Side-chain swaps in a nanobody directed at bacterial riboflavin kinase

Target, bacterial riboflavin kinase: MSDWIQVKGSVKKGHGVASGKSGDPRFPKGTIAMQKPLFAEQGLDISGYFLGTINVSIYPYRYEIEKPKYTFRDIKWAKEEPAEDFSFFDCRIILNSGEKFEGLVYYPHPETKPEHFQEPEVLEIMTPFIQDLKYEDEVVLELDRRQIEIHKS

Starting nanobody, numbered sequentially along the chain: QVQLQESGGGLVQAGGSLRLSCAAAGRTFSIKAMGWFRQAPGKEREFVGTMQLVDDTTYYADSVKGRFIISRDNAKNTVYLQMNSLKPEDTAVYYCAATEDEGNPGLDYDYWGQGTQVTVSS

Folding the sequences together gives this model.
Amino acid sequence: MSDWIQVKGSVKKGHGVASGKSGDPRFPKGTIAMQKPLFAEQGLDISGYFLGTINVSIYPYRYEIEKPKYTFRDIKWAKEEPAEDFSFFDCRIILNSGEKFEGLVYYPHPETKPEHFQEPEVLEIMTPFIQDLKYEDEVVLELDRRQIEIHKS
Amino acid sequence: QVQLQESGGGLVQAGGSLRLSCAAAGRTFSIKAMGWFRQAPGKEREFVGTMQLVDDTTYYADSVKGRFIISRDNAKNTVYLQMNSLKPEDTAVYYCAATEDEGNPGLDYDYWGQGTQVTVSS
Repeated sequence: MSDWIQVKGSVKKGHGVASGKSGDPRFPKGTIAMQKPLFAEQGLDISGYFLGTINVSIYPYRYEIEKPKYTFRDIKWAKEEPAEDFSFFDCRIILNSGEKFEGLVYYPHPETKPEHFQEPEVLEIMTPFIQDLKYEDEVVLELDRRQIEIHKS
Repeated sequence: QVQLQESGGGLVQAGGSLRLSCAAAGRTFSIKAMGWFRQAPGKEREFVGTMQLVDDTTYYADSVKGRFIISRDNAKNTVYLQMNSLKPEDTAVYYCAATEDEGNPGLDYDYWGQGTQVTVSS
């Protein structure tokens, strides 16, 4: 039996490249798009997902990984970057309308690249394209407690 | 900074077709997606469709799916909206928009054109 828990969150704009800093030479094609074929080689096909993530803050709660659904190590997705480790966790995102989407939490491991360090209250969610989503929207995340722990900080 | 300029709007009879163009100028190499929105009088702006520039994958609102086609000319930094089987309900100001964000923001785009009027008469 799955051990689903619900946590309230709010949609946030990403901080890394979200400022619109033009010409970031590290990511000319977009990060997820460059990683997609490598994840497919490892057995995770993300063809049904939008090539990007939804940032969701669960403040004042925090997360810690437990036993990810997928973990891929030593992924060399960009010439200019060292190889990285990635983990993925089952999730669902529920909009205020009640509409529910199946997704995955996307987690680049901070120990393989500090620049990809995620704040402990912000989850990056991969879903199909959601056209009626705006920054600061309230959402509910469903997460599997066997894969990821949620704590009040 | 990116500037967007729409063109191709006008008056067309129901059942007809029209092609809108959006030319991007400025620092265009950082754009990750370009899309189309529309706003009818007295209504909120609504999503029409978008294209991810990395692989030309397109997404459309249900109301236009199968009738509208987004395409581009990468050499000219231009995105097109081919609108077929037009209905009076498609009457609106059509806006081109672009984003540098890799996220899945839905409606939150960084740059906007001035809009071009499309009027579909019965």

All structures here are generated by a model, and all effects on binding are predicted from them, not measured.

The first variant carries S30A in the binder's CDR1, where S30 has no lasting contact with the target. With S30A in place, the binder is predicted to bind about as well as before. A30 also makes no stable contact, so the hydroxyl appears dispensable. The starting design remains the current lead.

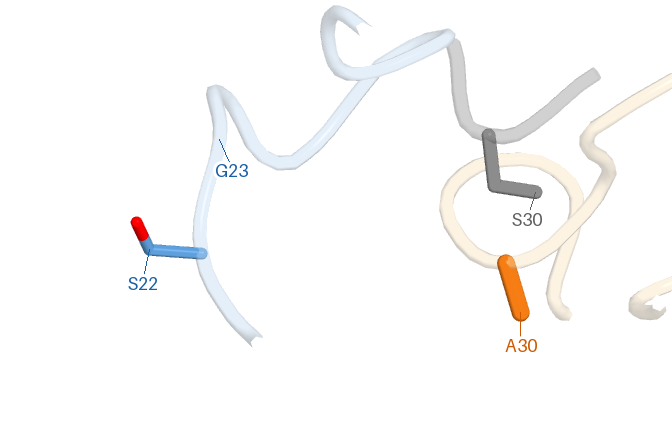
S30A near target S22 and G23, with the old side chain in gray, the new one in orange and target residues in blue. The close-ups each come from a single predicted structure, whose polar contacts are dashed; only those that persist from model to model count as bonds in the text.

G106A adds a methyl group to a CDR3 glycine that only grazes target I130, Q131 and L133. Per the model, the swap probably leaves affinity about the same. A106 rests against target F129 and Q131, which suggests room for a methyl but little reward for it, and the swap is not kept.

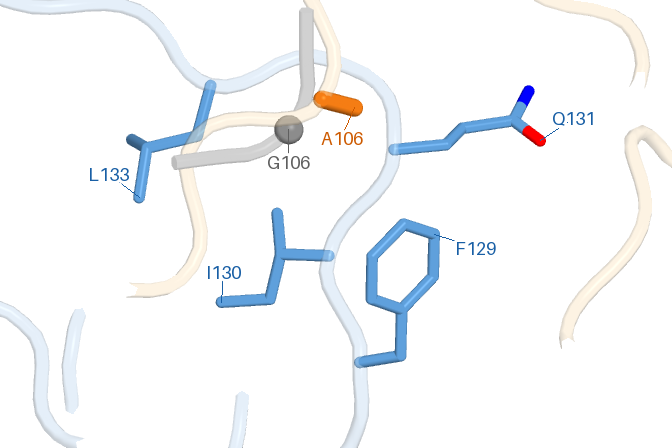
G106A with target F129, I130, Q131 and L133.

F29P replaces a CDR1 phenylalanine that lies against target G23. Against the current lead, it likely ties on predicted binding and is set aside. P29 holds no steady contact, implying that the ring's contact with G23 contributes little.

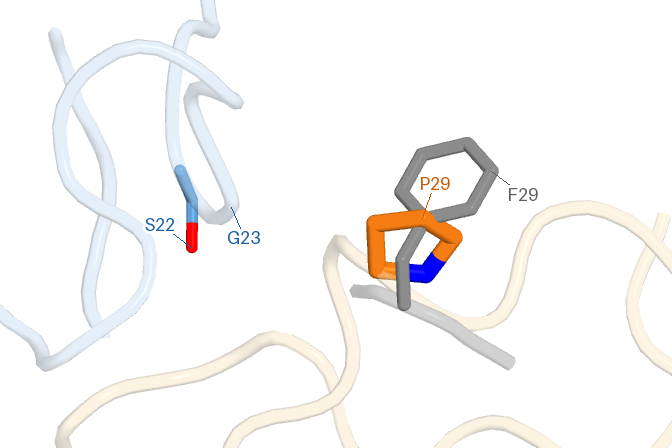
F29P beside target S22 and G23.

Q52E turns a CDR2 amide that touches target F50 into a carboxylate. Computed target engagement is reduced, and Q52 stays. E52 still touches F50, but binder V54 loses its contact with target A33. Since the side chains are similar in shape, the likely cost is a negative charge beside a nonpolar ring.

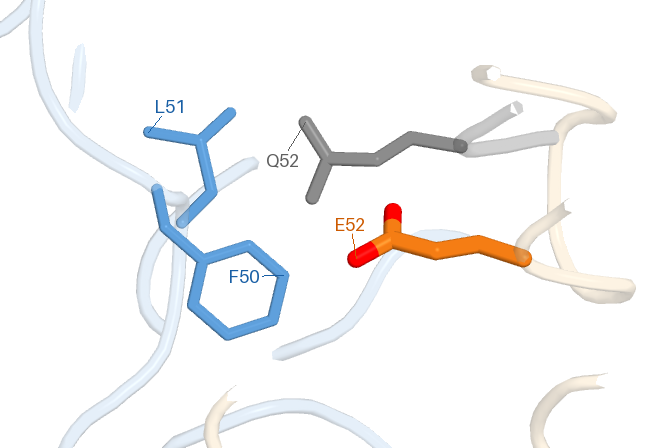
Q52E with target F50 and L51.

E102G removes a CDR3 side chain that sits against target T31 and hydrogen-bonds to its side chain and backbone. With E102G in place, modelled binding is about the same, and the current lead stands. The G102 backbone bonds to target S19, while binder K32 now touches target G20 and bonds to its backbone. These gains may offset the lost glutamate.

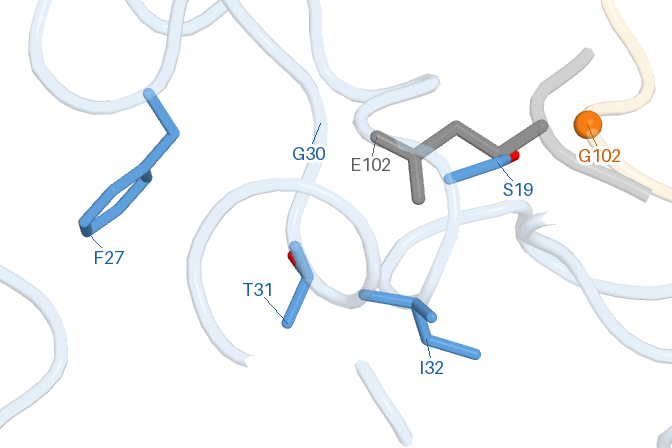
E102G among target S19, F27, G30, T31 and I32.

D108N neutralizes a CDR3 aspartate that lies against target Y135 and hydrogen-bonds to its backbone. Per the model, the swap probably boosts affinity, and this variant becomes the current lead. N108 bonds to the backbones of target L133 and Y135 and contacts K134 and Y135. Binder T50 also gains contact with target F129, and binder L107 with target Q131 and D132. An amide can donate as well as accept hydrogen bonds, which plausibly suits this stretch of backbone.

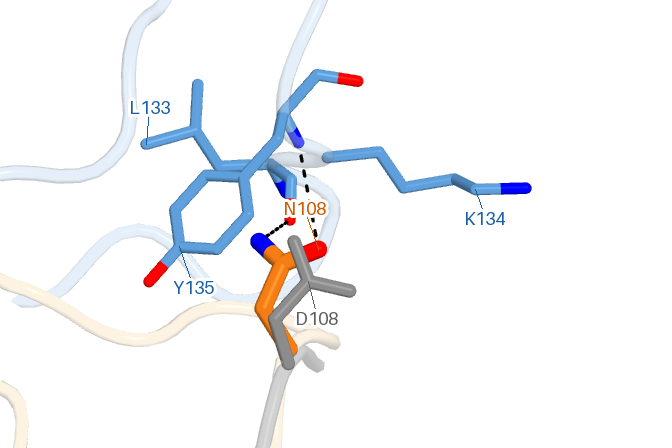
D108N with target L133, K134 and Y135.

N108K puts lysine at the same position, replacing the amide that bonds to target L133 and Y135. Against the current lead, it likely loses on predicted binding by a wide margin, so N108 is retained. The model cannot place this variant reliably. A long, charged side chain presumably cannot fit where the compact aspartate and asparagine do.

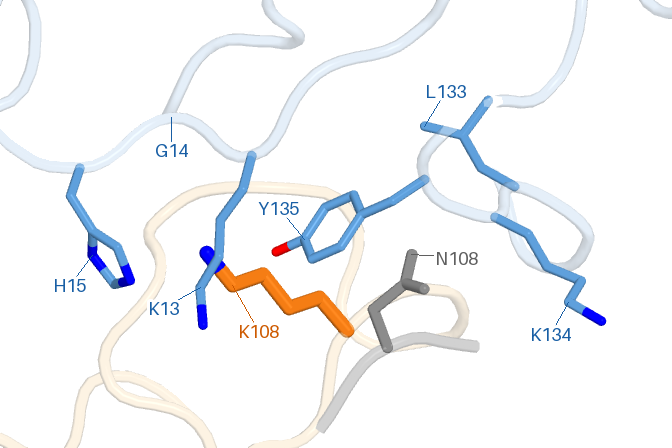
N108K laid onto the earlier design's pose, near target K13 to H15 and L133 to Y135.

P105F exchanges a CDR3 proline that nestles against target F50 and F129 for a large aromatic residue. Predicted engagement is greatly reduced, and the swap is dropped. F105 reaches target V11, I54, I130, L133, K134 and Y135. Binder G106 gains backbone hydrogen bonds to target I130 and Q131, and binder D101 now leans on target Y135. However, binder Q52 loses its hold on target L51, and binder N104 its backbone bond to target T53. Proline may maintain a loop shape that matters more than the added contacts.

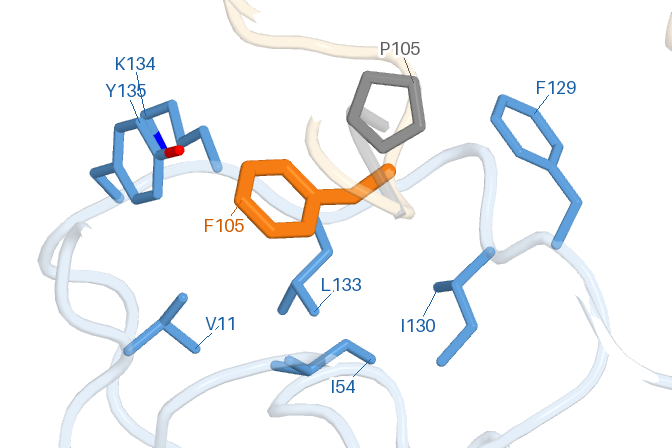
P105F among target V11, I54, F129, I130 and L133 to Y135.

D101V replaces a CDR3 aspartate that hydrogen-bonds to target Y135. With D101V in place, the binder is expected to bind better, and the swap joins D108N in the current lead. V101 gives up that bond and rests against target K13. Valine may suit the lysine's hydrocarbon stem, and it avoids the cost of stripping water from a carboxylate.

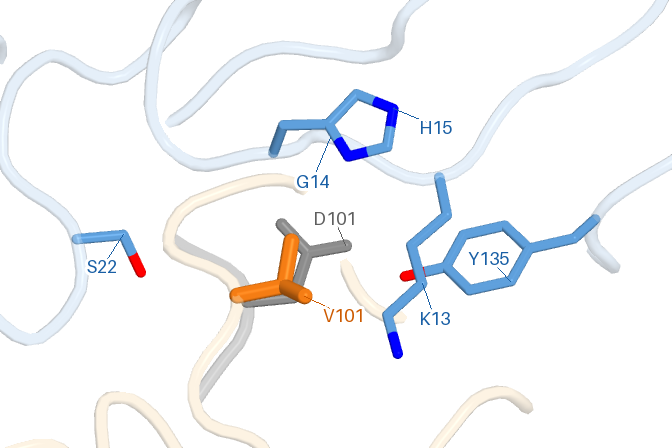
D101V with target K13, G14, H15, S22 and Y135.

V54E introduces a charge at a CDR2 valine that contacts target K29 and A33. Per the model, it probably lowers affinity sharply, and V54 is kept. No dependable bound structure emerges, so contacts cannot explain the loss. The site may need a small nonpolar group despite the nearby lysine.

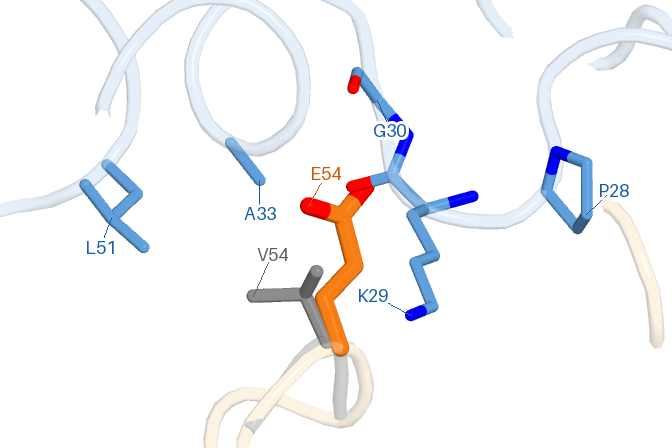
V54E laid onto the earlier design's pose, near target P28, K29, G30, A33 and L51.

Y59L removes a CDR2 aromatic ring that lies against target F50 and F129. Against the current lead, it likely loses heavily on computed binding and is discarded. The variant's placement on the target is uncertain. One interpretation is that a branched aliphatic group cannot replace a flat ring against the two phenylalanines.

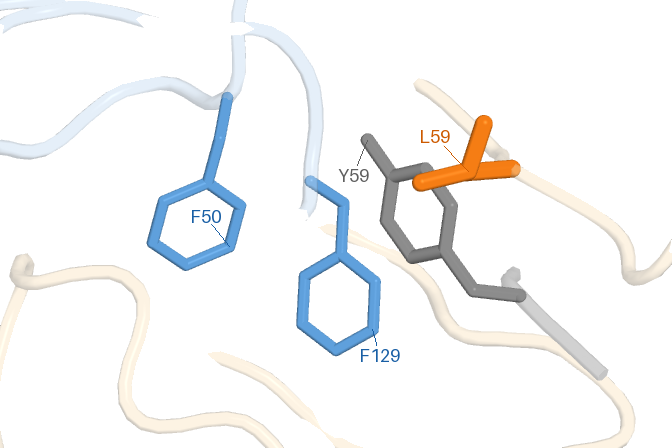
Y59L with target F50 and F129.

T50I alters a CDR2 threonine that touches target F129. Modelled engagement improves, and the swap is carried forward with D101V and D108N. I50 keeps the F129 contact, while binder F29 regains contact with target G23 and binder N104 adds a hydrogen bond to the backbone of target I130. Isoleucine preserves threonine's branching and probably offers the ring a better nonpolar surface.

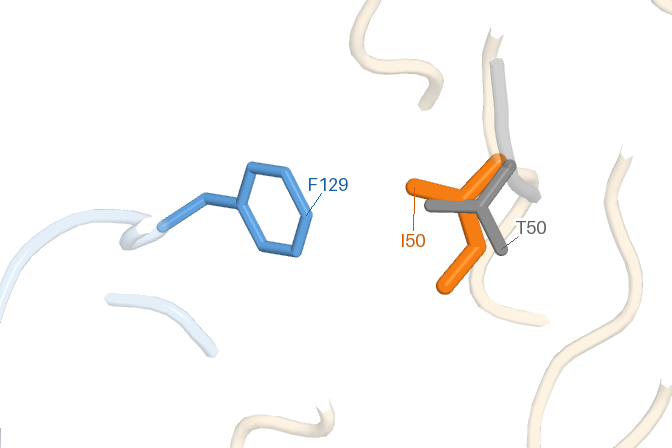
T50I beside target F129.

E100T shortens a CDR3 residue whose backbone hydrogen-bonds to target S22. With E100T in place, predicted binding is about the same, and the current lead is unchanged. T100 has no persistent contact, and binder E102 and N104 lose their bonds to the backbones of target I32 and I130, respectively. These particular bonds seem to carry little weight.

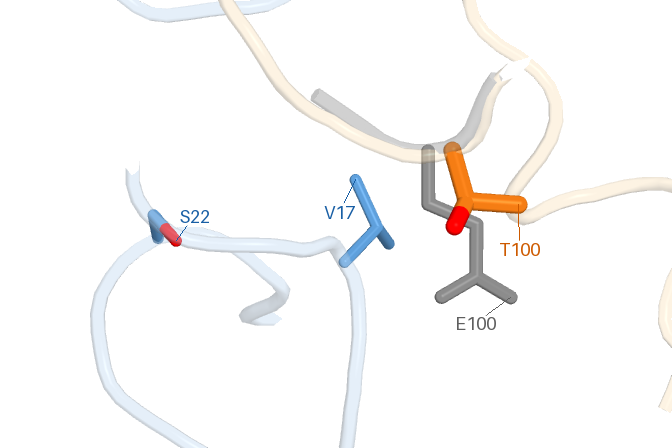
E100T with target V17 and S22.

E102K reverses the charge of the CDR3 glutamate, which now contacts target S19 and G30 and hydrogen-bonds to the T31 side chain and the T31 and I32 backbones. Per the model, affinity probably falls steeply, and the swap is rejected. No reliable pose is found. Backbone amides here plausibly welcome a carboxylate and can do without one, as with glycine, but accommodate a long cation poorly.

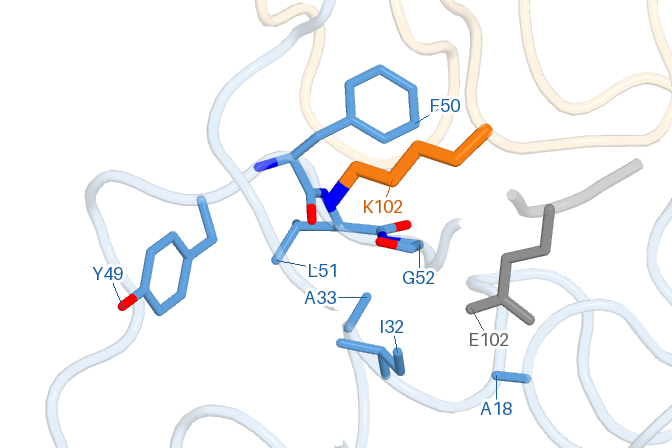
E102K laid onto the earlier design's pose, near target A18, I32, A33 and Y49 to G52.

Y59T substitutes a small polar residue for the CDR2 tyrosine that contacts target F50 and F129. Against the current lead, it likely loses on predicted binding, and Y59 remains. T59 touches only F129, although binder I50 now reaches target F50. Both swaps at this position point to a need for the ring, but the contacts do not establish why threonine costs less than leucine.

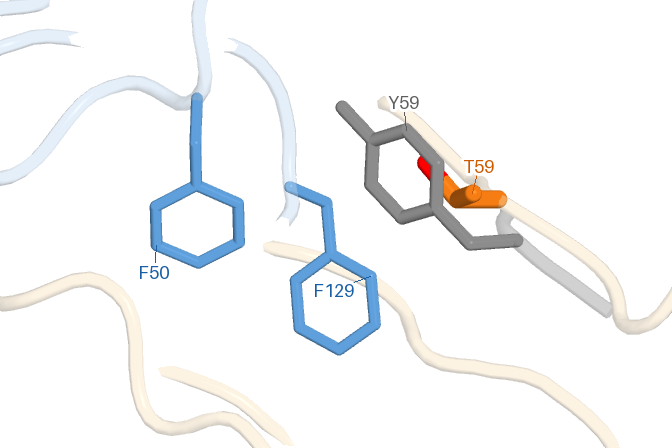
Y59T with target F50 and F129.

The best design overall combines T50I, D101V and D108N. It is predicted to bind far better than the starting nanobody, and its interface is modelled with confidence.

Final sequence: QVQLQESGGGLVQAGGSLRLSCAAAGRTFSIKAMGWFRQAPGKEREFVGIMQLVDDTTYYADSVKGRFIISRDNAKNTVYLQMNSLKPEDTAVYYCAATEVEGNPGLNYDYWGQGTQVTVSS

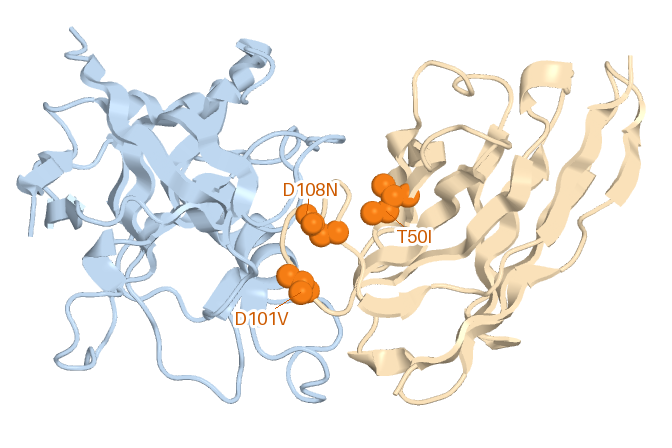
The final complex, with the target in pale blue, the binder in pale orange and the side chains of binder I50, V101 and N108 as orange spheres.

The predictions favor a binder that covers target F50 and F129 with uncharged, largely nonpolar groups: an aromatic ring at binder position 59, isoleucine at 50, proline at 105 and a neutral amide at 52. They also favor valine at 54 against target K29 and A33, valine at 101 against target K13, and asparagine at 108 to bond with the backbones of target L133 and Y135. Binder F47, N104 and L107 also line the modelled interface, and binder D110 forms a salt bridge with target K13, but no variant tests these positions.

Binder positions 29, 30, 100 and 106 tolerate the swaps tried without clear benefit, and 102 accepts glutamate or glycine. The predictions disfavor a negative charge at 52 or 54, lysine at 102 or 108, phenylalanine at 105 and loss of the ring at 59.